# Residue swaps across an antibody interface with Helicobacter ZapA

## The target and its site

The target is the cell division protein ZapA from Helicobacter, possibly one domain of it; ZapA proteins are best known as partners of the division protein FtsZ.

Target sequence: MDNILRVCIVGRHYDIPTQEISQETLISLNHLIDENQNINPKDLLQAFLEASEISNTLKTTIQKANQILESNKNP

The binder is an antibody Fv, a paired heavy and light variable domain.

Starting design: VH: EVQLVESGGGLVQPGRSLKLSCLASGSTSSISTSKWIRQAPGKGLEWVASIKSSNGNTYYADTVKGRFTISRDNARNTLYLQMTSLRSEDTALYYCAAFRVGVSGKQETFWGPGTVVTVSS VL: EIVLTQSPTTMAASPGEKVTLNCLASSSVYSITWYQQKSGASPKLWIYGTSNLASGVPNRFSGSGSGTSYSLAISSMEAEDVATYYCLHLSSNNVYTFGAGTKLELK

Structure prediction before any mutation:
Amino acid sequence: MDNILRVCIVGRHYDIPTQEISQETLISLNHLIDENQNINPKDLLQAFLEASEISNTLKTTIQKANQILESNKNP
Amino acid sequence: EVQLVESGGGLVQPGRSLKLSCLASGSTSSISTSKWIRQAPGKGLEWVASIKSSNGNTYYADTVKGRFTISRDNARNTLYLQMTSLRSEDTALYYCAAFRVGVSGKQETFWGPGTVVTVSS
Amino acid sequence: EIVLTQSPTTMAASPGEKVTLNCLASSSVYSITWYQQKSGASPKLWIYGTSNLASGVPNRFSGSGSGTSYSLAISSMEAEDVATYYCLHLSSNNVYTFGAGTKLELK
């Protein structure tokens, strides 16, 4: 059954349902899995911080674009 | 499918330097770890160095730390091993290897045929 | 640093015999990987995560173990199984350690 990705983090197993995860996210997750079927916690934290910074940048960009659109709507 | 081909091996004197190359072709974008592994004549496998695609971090066996440098040129799909201060115990067949988790979740590895390095007076 | 001790160093088996190759770790590990290397060829991933067969590996092969004691078993020896088998561990510090190998021969 290919709907579950099982990973190990510090000796504990986690089952990740994959049906609601994009292909890009699965590829990124697979890059973190090593030959022991483990994800290193430091690598995972680094990946989270990077993804969070990108997300925050995108939110700021969208807010700026909406501001411009509202300005043009009420000149 | 990934194909790996090593080059740059040869006969060198102790104390000299040599740079190995490993050209990758095929579906290389999903490779998560690239490695150099060596095998001395009639002996077992020994890991030398590895580099992770996700963050560029490099790792070395204690026997080569400070003398060998692993690096990767993504534009050329080429993995390198710069070897300095070579010793007779570095004599081996040097393999390039690549690791990924495939789409099915199964581990996949790819190995080149190796390039021979001989360090002798 | 983890040391992997493989035993026996060399083993011979007749066709149809059960074969067990051992890998002992110097301290507890979470999993072991096995490679097969035939004479004159590059190694091939054989078993990963202790018990998962790599693609193309016959079902007569199995892997098992926990803690410090791991094994690769062949339920019925065949001529094509002649090879050297290496166990491998990847540490949390990203250090790869191979055992010295077990050479499996046909009796």

Residues prefixed H: or L: belong to the binder's heavy or light chain, and those without a prefix belong to ZapA. Numbering runs sequentially along each chain, so it does not follow standard antibody schemes.

The site joins a helix carrying Asn30 and His31 to the loop after it, Ile33 to Gln37, with Asp43 on a helix further along. Asp34, Glu35 and Asp43 make it acidic, while Ile33 adds a greasy spot. In the starting model, H:Lys35 forms a salt bridge with Glu35, H:Lys52 forms one with Asp43, H:Phe99 lies against Asp34 and Glu35, and L:Leu90 meets Asp34 and Asn36.

Structures and outcomes alike are computed, not measured: each change in binding reflects how a structure prediction model scores that variant's interface. Every round changes one residue of the running best, which at first is the starting design.

## The first heavy-chain loop, near His31

Round 1 is H:S29E, in the first heavy-chain loop. The binder is likely on par with the running best, which stays as it is. H:Ser29 only grazes His31; with glutamate here, the residue's backbone hydrogen-bonds to His31. The new side chain itself reaches no target residue, which may be why its charge matters little.

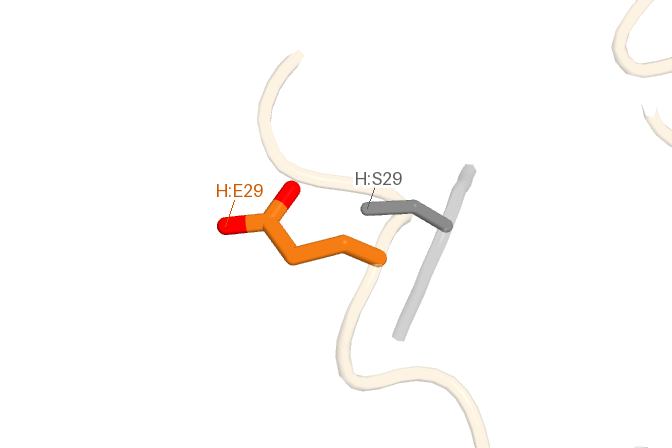
H:S29E, with the old side chain in gray and the new one in orange; no target residue, which would be blue, is close enough to be drawn. Only one of the repeated predictions is pictured each time, with dashes for its possible hydrogen bonds; a bond that most other predictions lack is treated as absent in the text.

Round 2 is H:S32T, in the same loop. Its binding outlook is likely neutral, and the running best is kept. H:Ser32 sits against His31, and so does the threonine. Nearby, L:Ser31 trades a bond to the Asn36 side chain for one to its backbone, and L:Thr33 gains a bond to the backbone of Glu35. Threonine keeps serine's hydroxyl and adds only a methyl group, so a small effect is plausible.

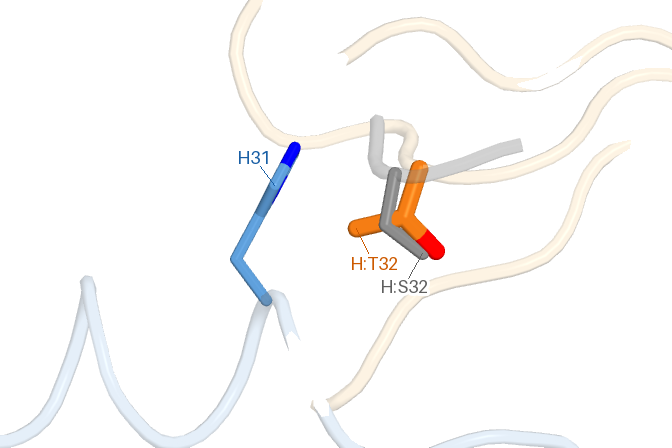
H:S32T beside His31 of the target.

Round 3 is H:S30Q. In terms of binding ZapA, it presumably makes the binder on par with the running best, which carries on unchanged. The backbone of H:Ser30 hydrogen-bonds to His31; in the variant that bond is gone, and the longer glutamine lies along Ile27 instead. One modest contact replaces another, which may be why little changes.

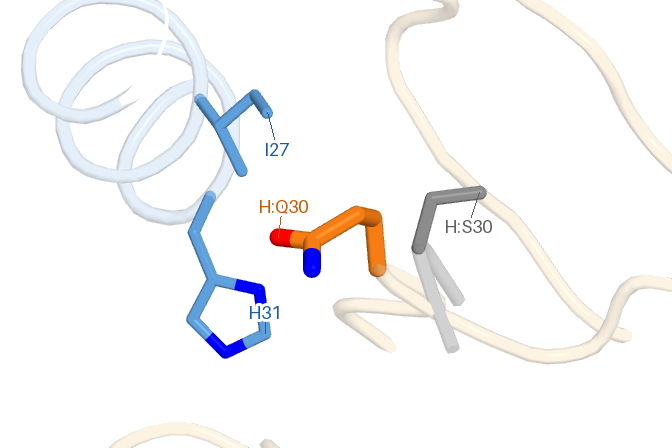
H:S30Q, with Ile27 and His31 of the target.

Round 4 is H:S30D, at the same position. Here is what it is predicted to do to this binder: it keeps affinity about unchanged, and the running best stands. The backbone bond to His31 is lost again, and aspartate merely skims that histidine. With no new contact to make up for the loss, the model still sees no real cost, so that bond probably contributes little.

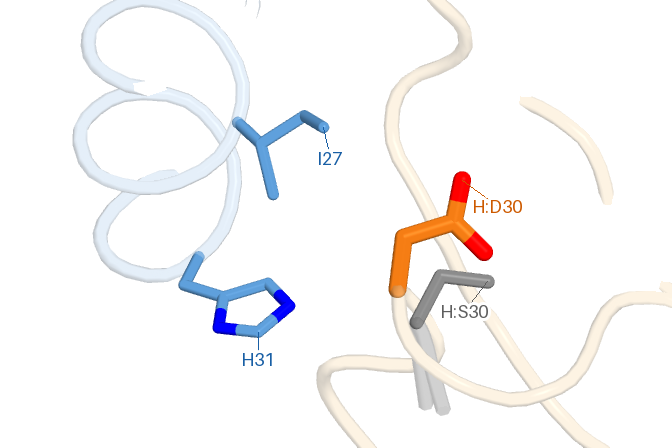
H:S30D, with Ile27 and His31 of the target.

## The second and third heavy-chain loops

Round 5 is H:S54F, in the second heavy-chain loop. The binder is likely tighter than the running best, so the swap is carried forward. H:Ser54 has no steady contact with ZapA, whereas the phenylalanine lies against His31, Leu32, Asp43, Gln46 and Ala47, bridging the two helices. H:Ser32 also gains a bond to the backbone of Ile33, while H:Val101 lets go of Asn30. The likely reason is that a large aromatic side chain covers surface that serine is too small to reach.

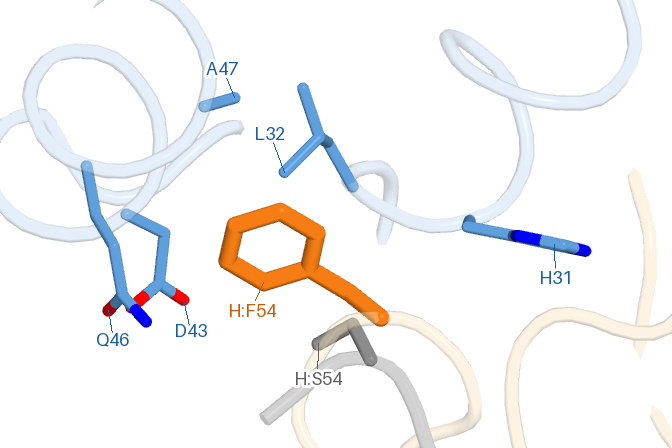
H:S54F, with His31, Leu32, Asp43, Gln46 and Ala47 of the target.

Round 6 is H:F99R, in the third heavy-chain loop. Its binding outlook is likely negative, and the running best keeps its phenylalanine. H:Phe99 rests on Asp34 and Glu35. Arginine still touches both, and adds a salt bridge to Glu35 and bonds to the backbones of Ile33 and Asp34. Elsewhere, H:Lys52 pairs with Asp43, H:Asn55 bonds to Gln46 and H:Val101 regains Asn30, while H:Ser32 loses its bond to Ile33, H:Phe54 leaves His31 and L:Leu90 leaves Asn36. On paper this looks favorable, so the contacts do not explain the predicted loss.

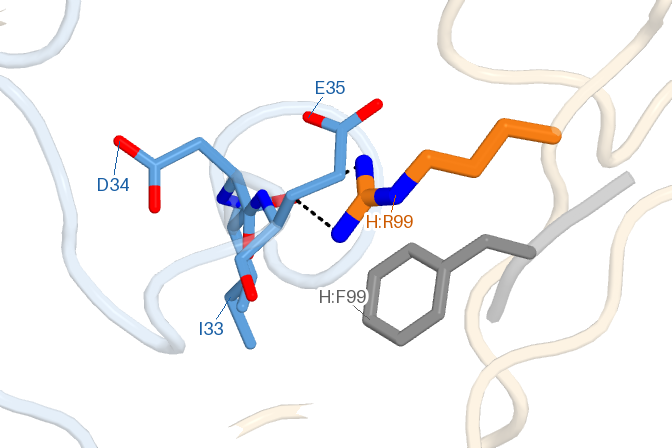
H:F99R, with Ile33, Asp34 and Glu35 of the target.

Round 7 is H:F99L, at the same position. In terms of binding ZapA, it presumably makes the binder far inferior to the running best, which is retained. H:Phe99 rests on Asp34 and Glu35 as before, but with leucine the model cannot settle on a placement, leaving no contacts to compare. Leucine is also nonpolar, so the missing piece may be the aromatic ring, which arginine lacks too.

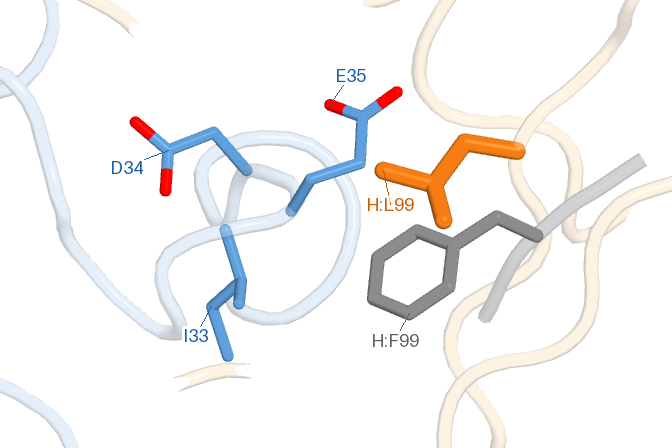
H:F99L, with Ile33, Asp34 and Glu35 of the target.

## Around the Asp34 to Asn36 loop and the neighboring helix

Round 8 is L:L90F, in the third light-chain loop. Here is what it is predicted to do to this binder: it raises affinity, and phenylalanine joins the running best. L:Leu90 already lies against Asp34, Glu35 and Asn36, with its backbone bonded to Asn36, and the phenylalanine keeps all of this. The contact list therefore shows no difference; a broader aromatic surface against the same residues is a reasonable inference.

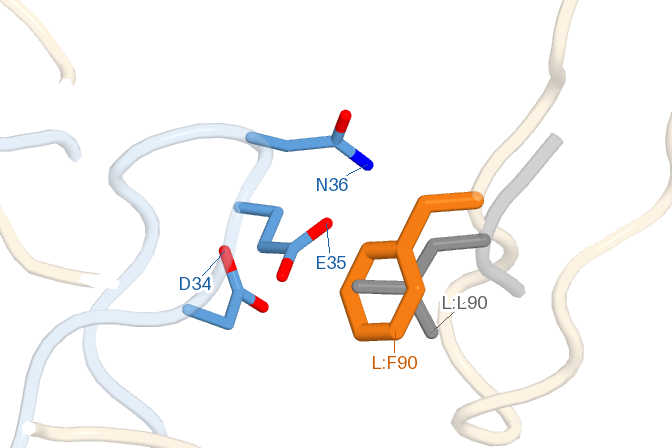
L:L90F, with Asp34, Glu35 and Asn36 of the target.

Round 9 is H:N55V, next to H:Phe54 in the second heavy-chain loop. The binder is likely much looser than the running best, so asparagine stays. H:Asn55 only brushes Asp43, and with valine the model finds no dependable arrangement. Valine gives up asparagine's polarity near an acidic residue, which may matter, but so light a contact does not account for so large a predicted drop.

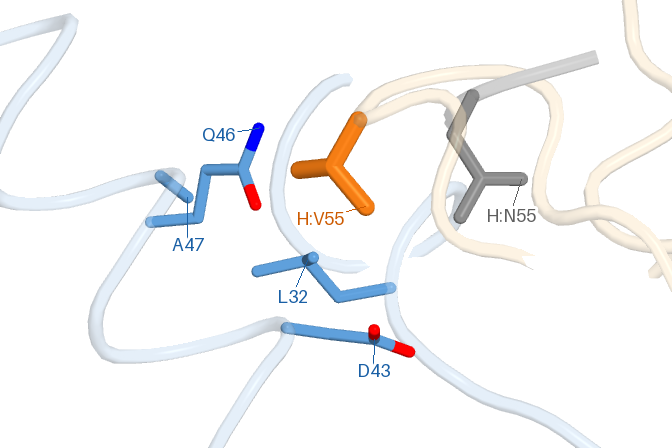
H:N55V, with Leu32, Asp43, Gln46 and Ala47 of the target.

Round 10 is L:F90R, which returns to the third light-chain loop. Its binding outlook is likely strongly negative, and the running best holds. L:Phe90 covers Asp34, Glu35 and Asn36, but no trustworthy pose emerges for the arginine. Positive charge might seem a natural match for two acidic residues; the prediction suggests that a nonpolar surface matters more at this spot.

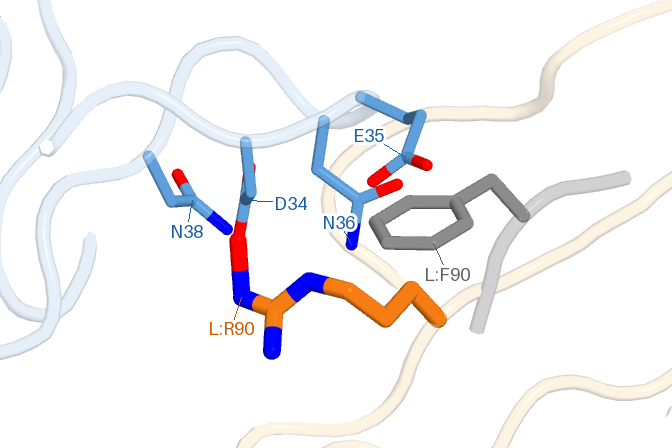
L:F90R, with Asp34, Glu35, Asn36 and Asn38 of the target.

Round 11 is H:S32I, in the first heavy-chain loop. In terms of binding ZapA, it presumably makes the binder far inferior to the running best, which keeps its serine. The side chain of H:Ser32 bonds to the backbones of Asn30 and Ile33. Isoleucine has no hydroxyl to make such bonds and is bulkier, and the model loses its grip on the complex. Threonine, which retains the hydroxyl, is predicted to be neutral here, in keeping with that reading.

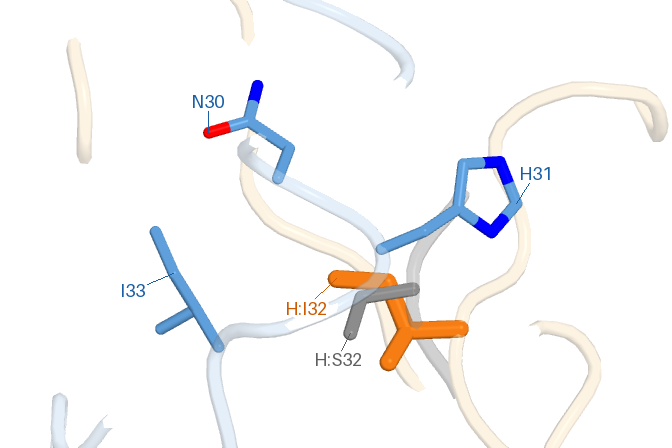
H:S32I, with Asn30, His31 and Ile33 of the target.

Round 12 is H:I31L, one position earlier. Here is what it is predicted to do to this binder: it keeps affinity about unchanged, and the running best remains in place. Both isoleucine and leucine just reach His31. They are nonpolar and the same size, so a near-identical result is unsurprising.

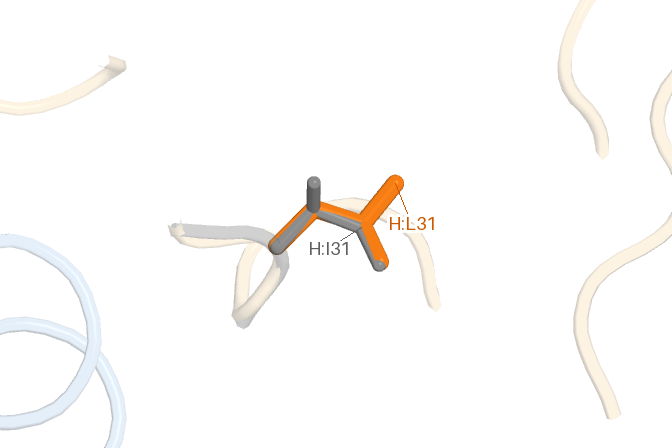
H:I31L, with no target residue close enough to be drawn.

## Heavy position 52 and light position 90

Round 13 is H:K52R, in the second heavy-chain loop. The binder is likely tighter than the running best, and arginine is carried forward. By this stage H:Lys52 no longer holds Asp43 and only skims Asp34. The arginine side chain bonds to the backbones of His31 and Ile33 and lies along Asp34. H:Ser32 meanwhile swaps its bond to Asn30 for contact with His31. Arginine keeps the positive charge and can form more hydrogen bonds than lysine, which probably helps here.

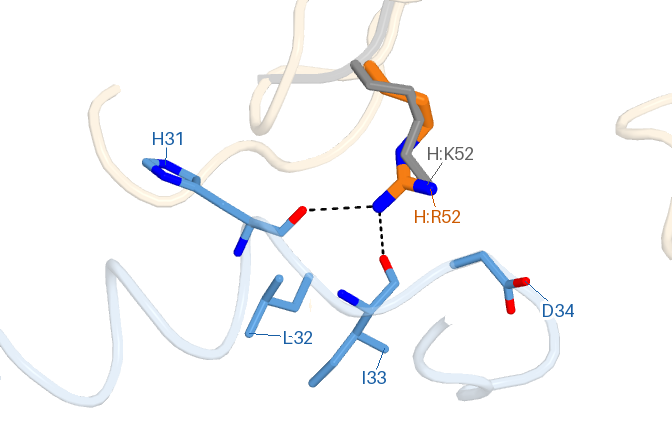
H:K52R, with His31, Leu32, Ile33 and Asp34 of the target.

Round 14 is L:F90E, in the third light-chain loop. Its binding outlook is likely strongly negative, and the running best keeps L:Phe90. The ring lies against Asp34, Glu35 and Asn36; once it is replaced by glutamate, the model offers no reliable pose. A negative charge facing two acidic residues should be repelled, and the nonpolar surface is lost as well.

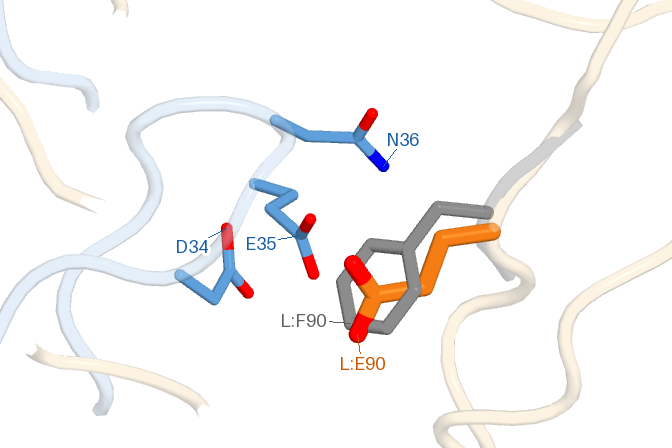
L:F90E, laid onto the earlier design's pose, with Asp34, Glu35 and Asn36 of the target.

## The third and first heavy-chain loops

Round 15 is H:G105N, in the third heavy-chain loop. In terms of binding ZapA, it presumably makes the binder on par with the running best, which is left as it is. H:Gly105 just reaches Ile4 and Leu5. Asparagine lies against Leu5 and Arg6 and bonds to the Arg6 backbone and to Gln37. In exchange, the backbone bond from H:Val103 to Thr18 disappears and L:Phe90 loses touch with Asn36. Gains and losses may roughly cancel.

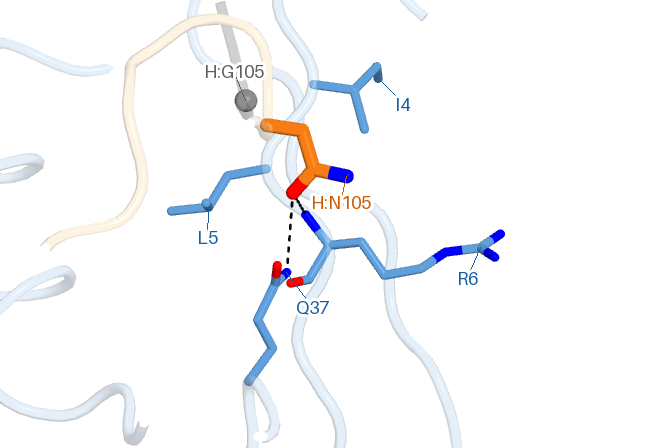
H:G105N, with Ile4, Leu5, Arg6 and Gln37 of the target.

Round 16 is H:R100Y, in the same loop. Here is what it is predicted to do to this binder: it keeps affinity about unchanged, so arginine stays in the running best. Either residue only grazes Asn30, while H:Ser32 exchanges its contact with His31 for a bond to the Asn30 backbone. A side chain that does so little at the interface can probably change without much effect.

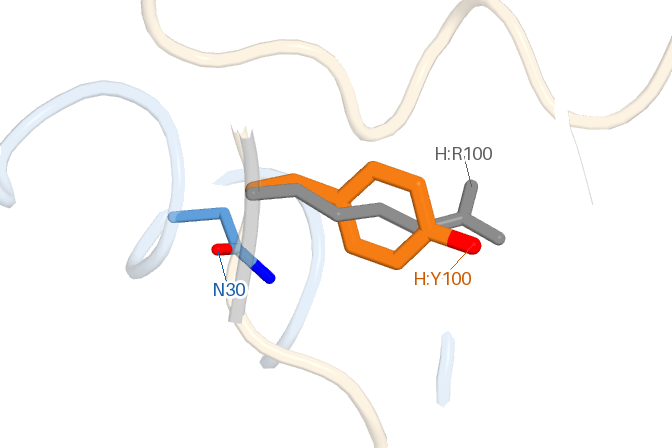
H:R100Y, with Asn30 of the target.

Round 17 is H:K35Y, at the end of the first heavy-chain loop. The binder is likely looser than the running best, and lysine is kept. H:Lys35 forms a salt bridge with Glu35. Tyrosine still touches Glu35 and hydrogen-bonds to it, and L:Ser31 gains a bond to Asn36, but the opposite-charge pairing is gone. That loss is the likeliest reason for the predicted decline.

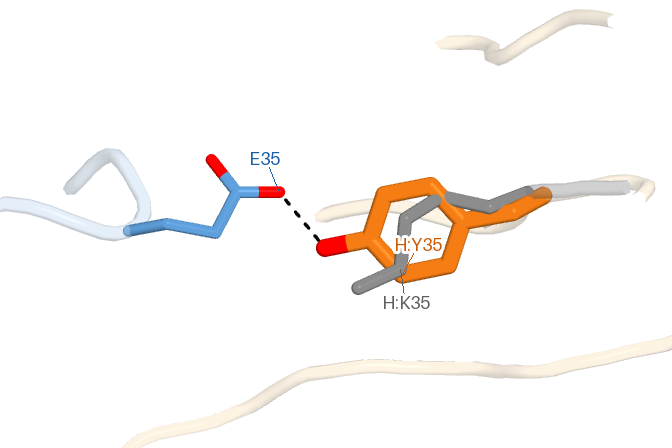
H:K35Y, with Glu35 of the target.

Round 18 is H:S29P, in the first heavy-chain loop. Its binding outlook is likely neutral, and the running best does not change. Serine and proline both lie against Ile27, and in both cases the residue's backbone bonds to His31. With the same contacts on either side of the swap, a flat result makes sense.

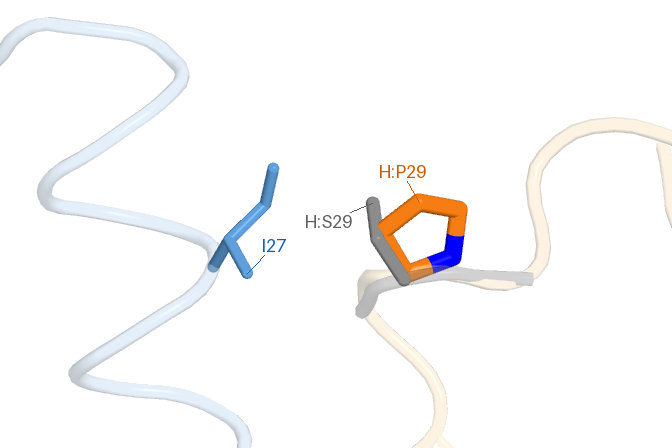
H:S29P, with Ile27 of the target.

## The final design

The overall best is the starting design with three swaps: H:S54F, L:L90F and H:K52R. It is predicted to bind far better than the start, though the model is only moderately confident in its interface.

Final design: VH: EVQLVESGGGLVQPGRSLKLSCLASGSTSSISTSKWIRQAPGKGLEWVASIRSFNGNTYYADTVKGRFTISRDNARNTLYLQMTSLRSEDTALYYCAAFRVGVSGKQETFWGPGTVVTVSS VL: EIVLTQSPTTMAASPGEKVTLNCLASSSVYSITWYQQKSGASPKLWIYGTSNLASGVPNRFSGSGSGTSYSLAISSMEAEDVATYYCLHFSSNNVYTFGAGTKLELK

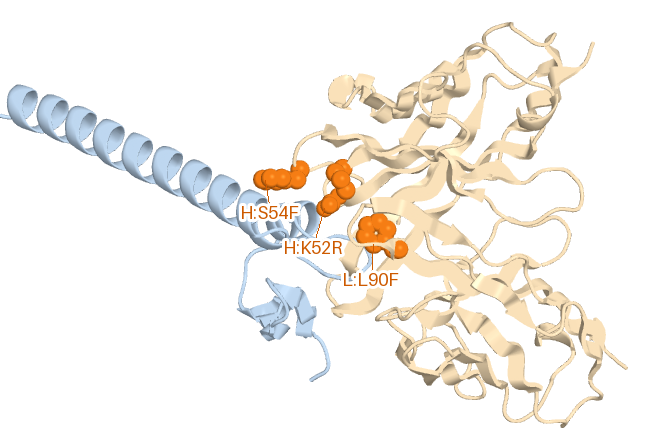
The whole final complex, with ZapA in pale blue, the binder in pale orange and the side chains that differ from the start as orange spheres.

## What this ZapA site wants from a binder

The predictions favor aromatic side chains at three positions. H:Phe54 covers the ground between His31 and Ala47, although only serine was compared with it, so another large nonpolar residue might also serve. H:Phe99 outranks both leucine and arginine against Asp34 and Glu35. L:Phe90 outranks leucine on the same loop, and either charge there is predicted to be severely harmful.

Positive charge is favored at two positions: lysine at H:35, paired with Glu35, and arginine rather than lysine at H:52, beside Asp34 and the backbones of His31 and Ile33. An acidic site does not reward positive charge everywhere, as H:99 and L:90 show.

H:32 favors a small side chain with a hydroxyl; serine and threonine rank alike, and isoleucine is best avoided. H:55 favors asparagine over valine, for reasons the contacts leave open. The swaps tried at H:29, H:30, H:31, H:100 and H:105 make little predicted difference, so these positions offer room for change. H:Gln107 and L:Tyr96 also contact Glu35, but neither was varied, so their importance remains untested.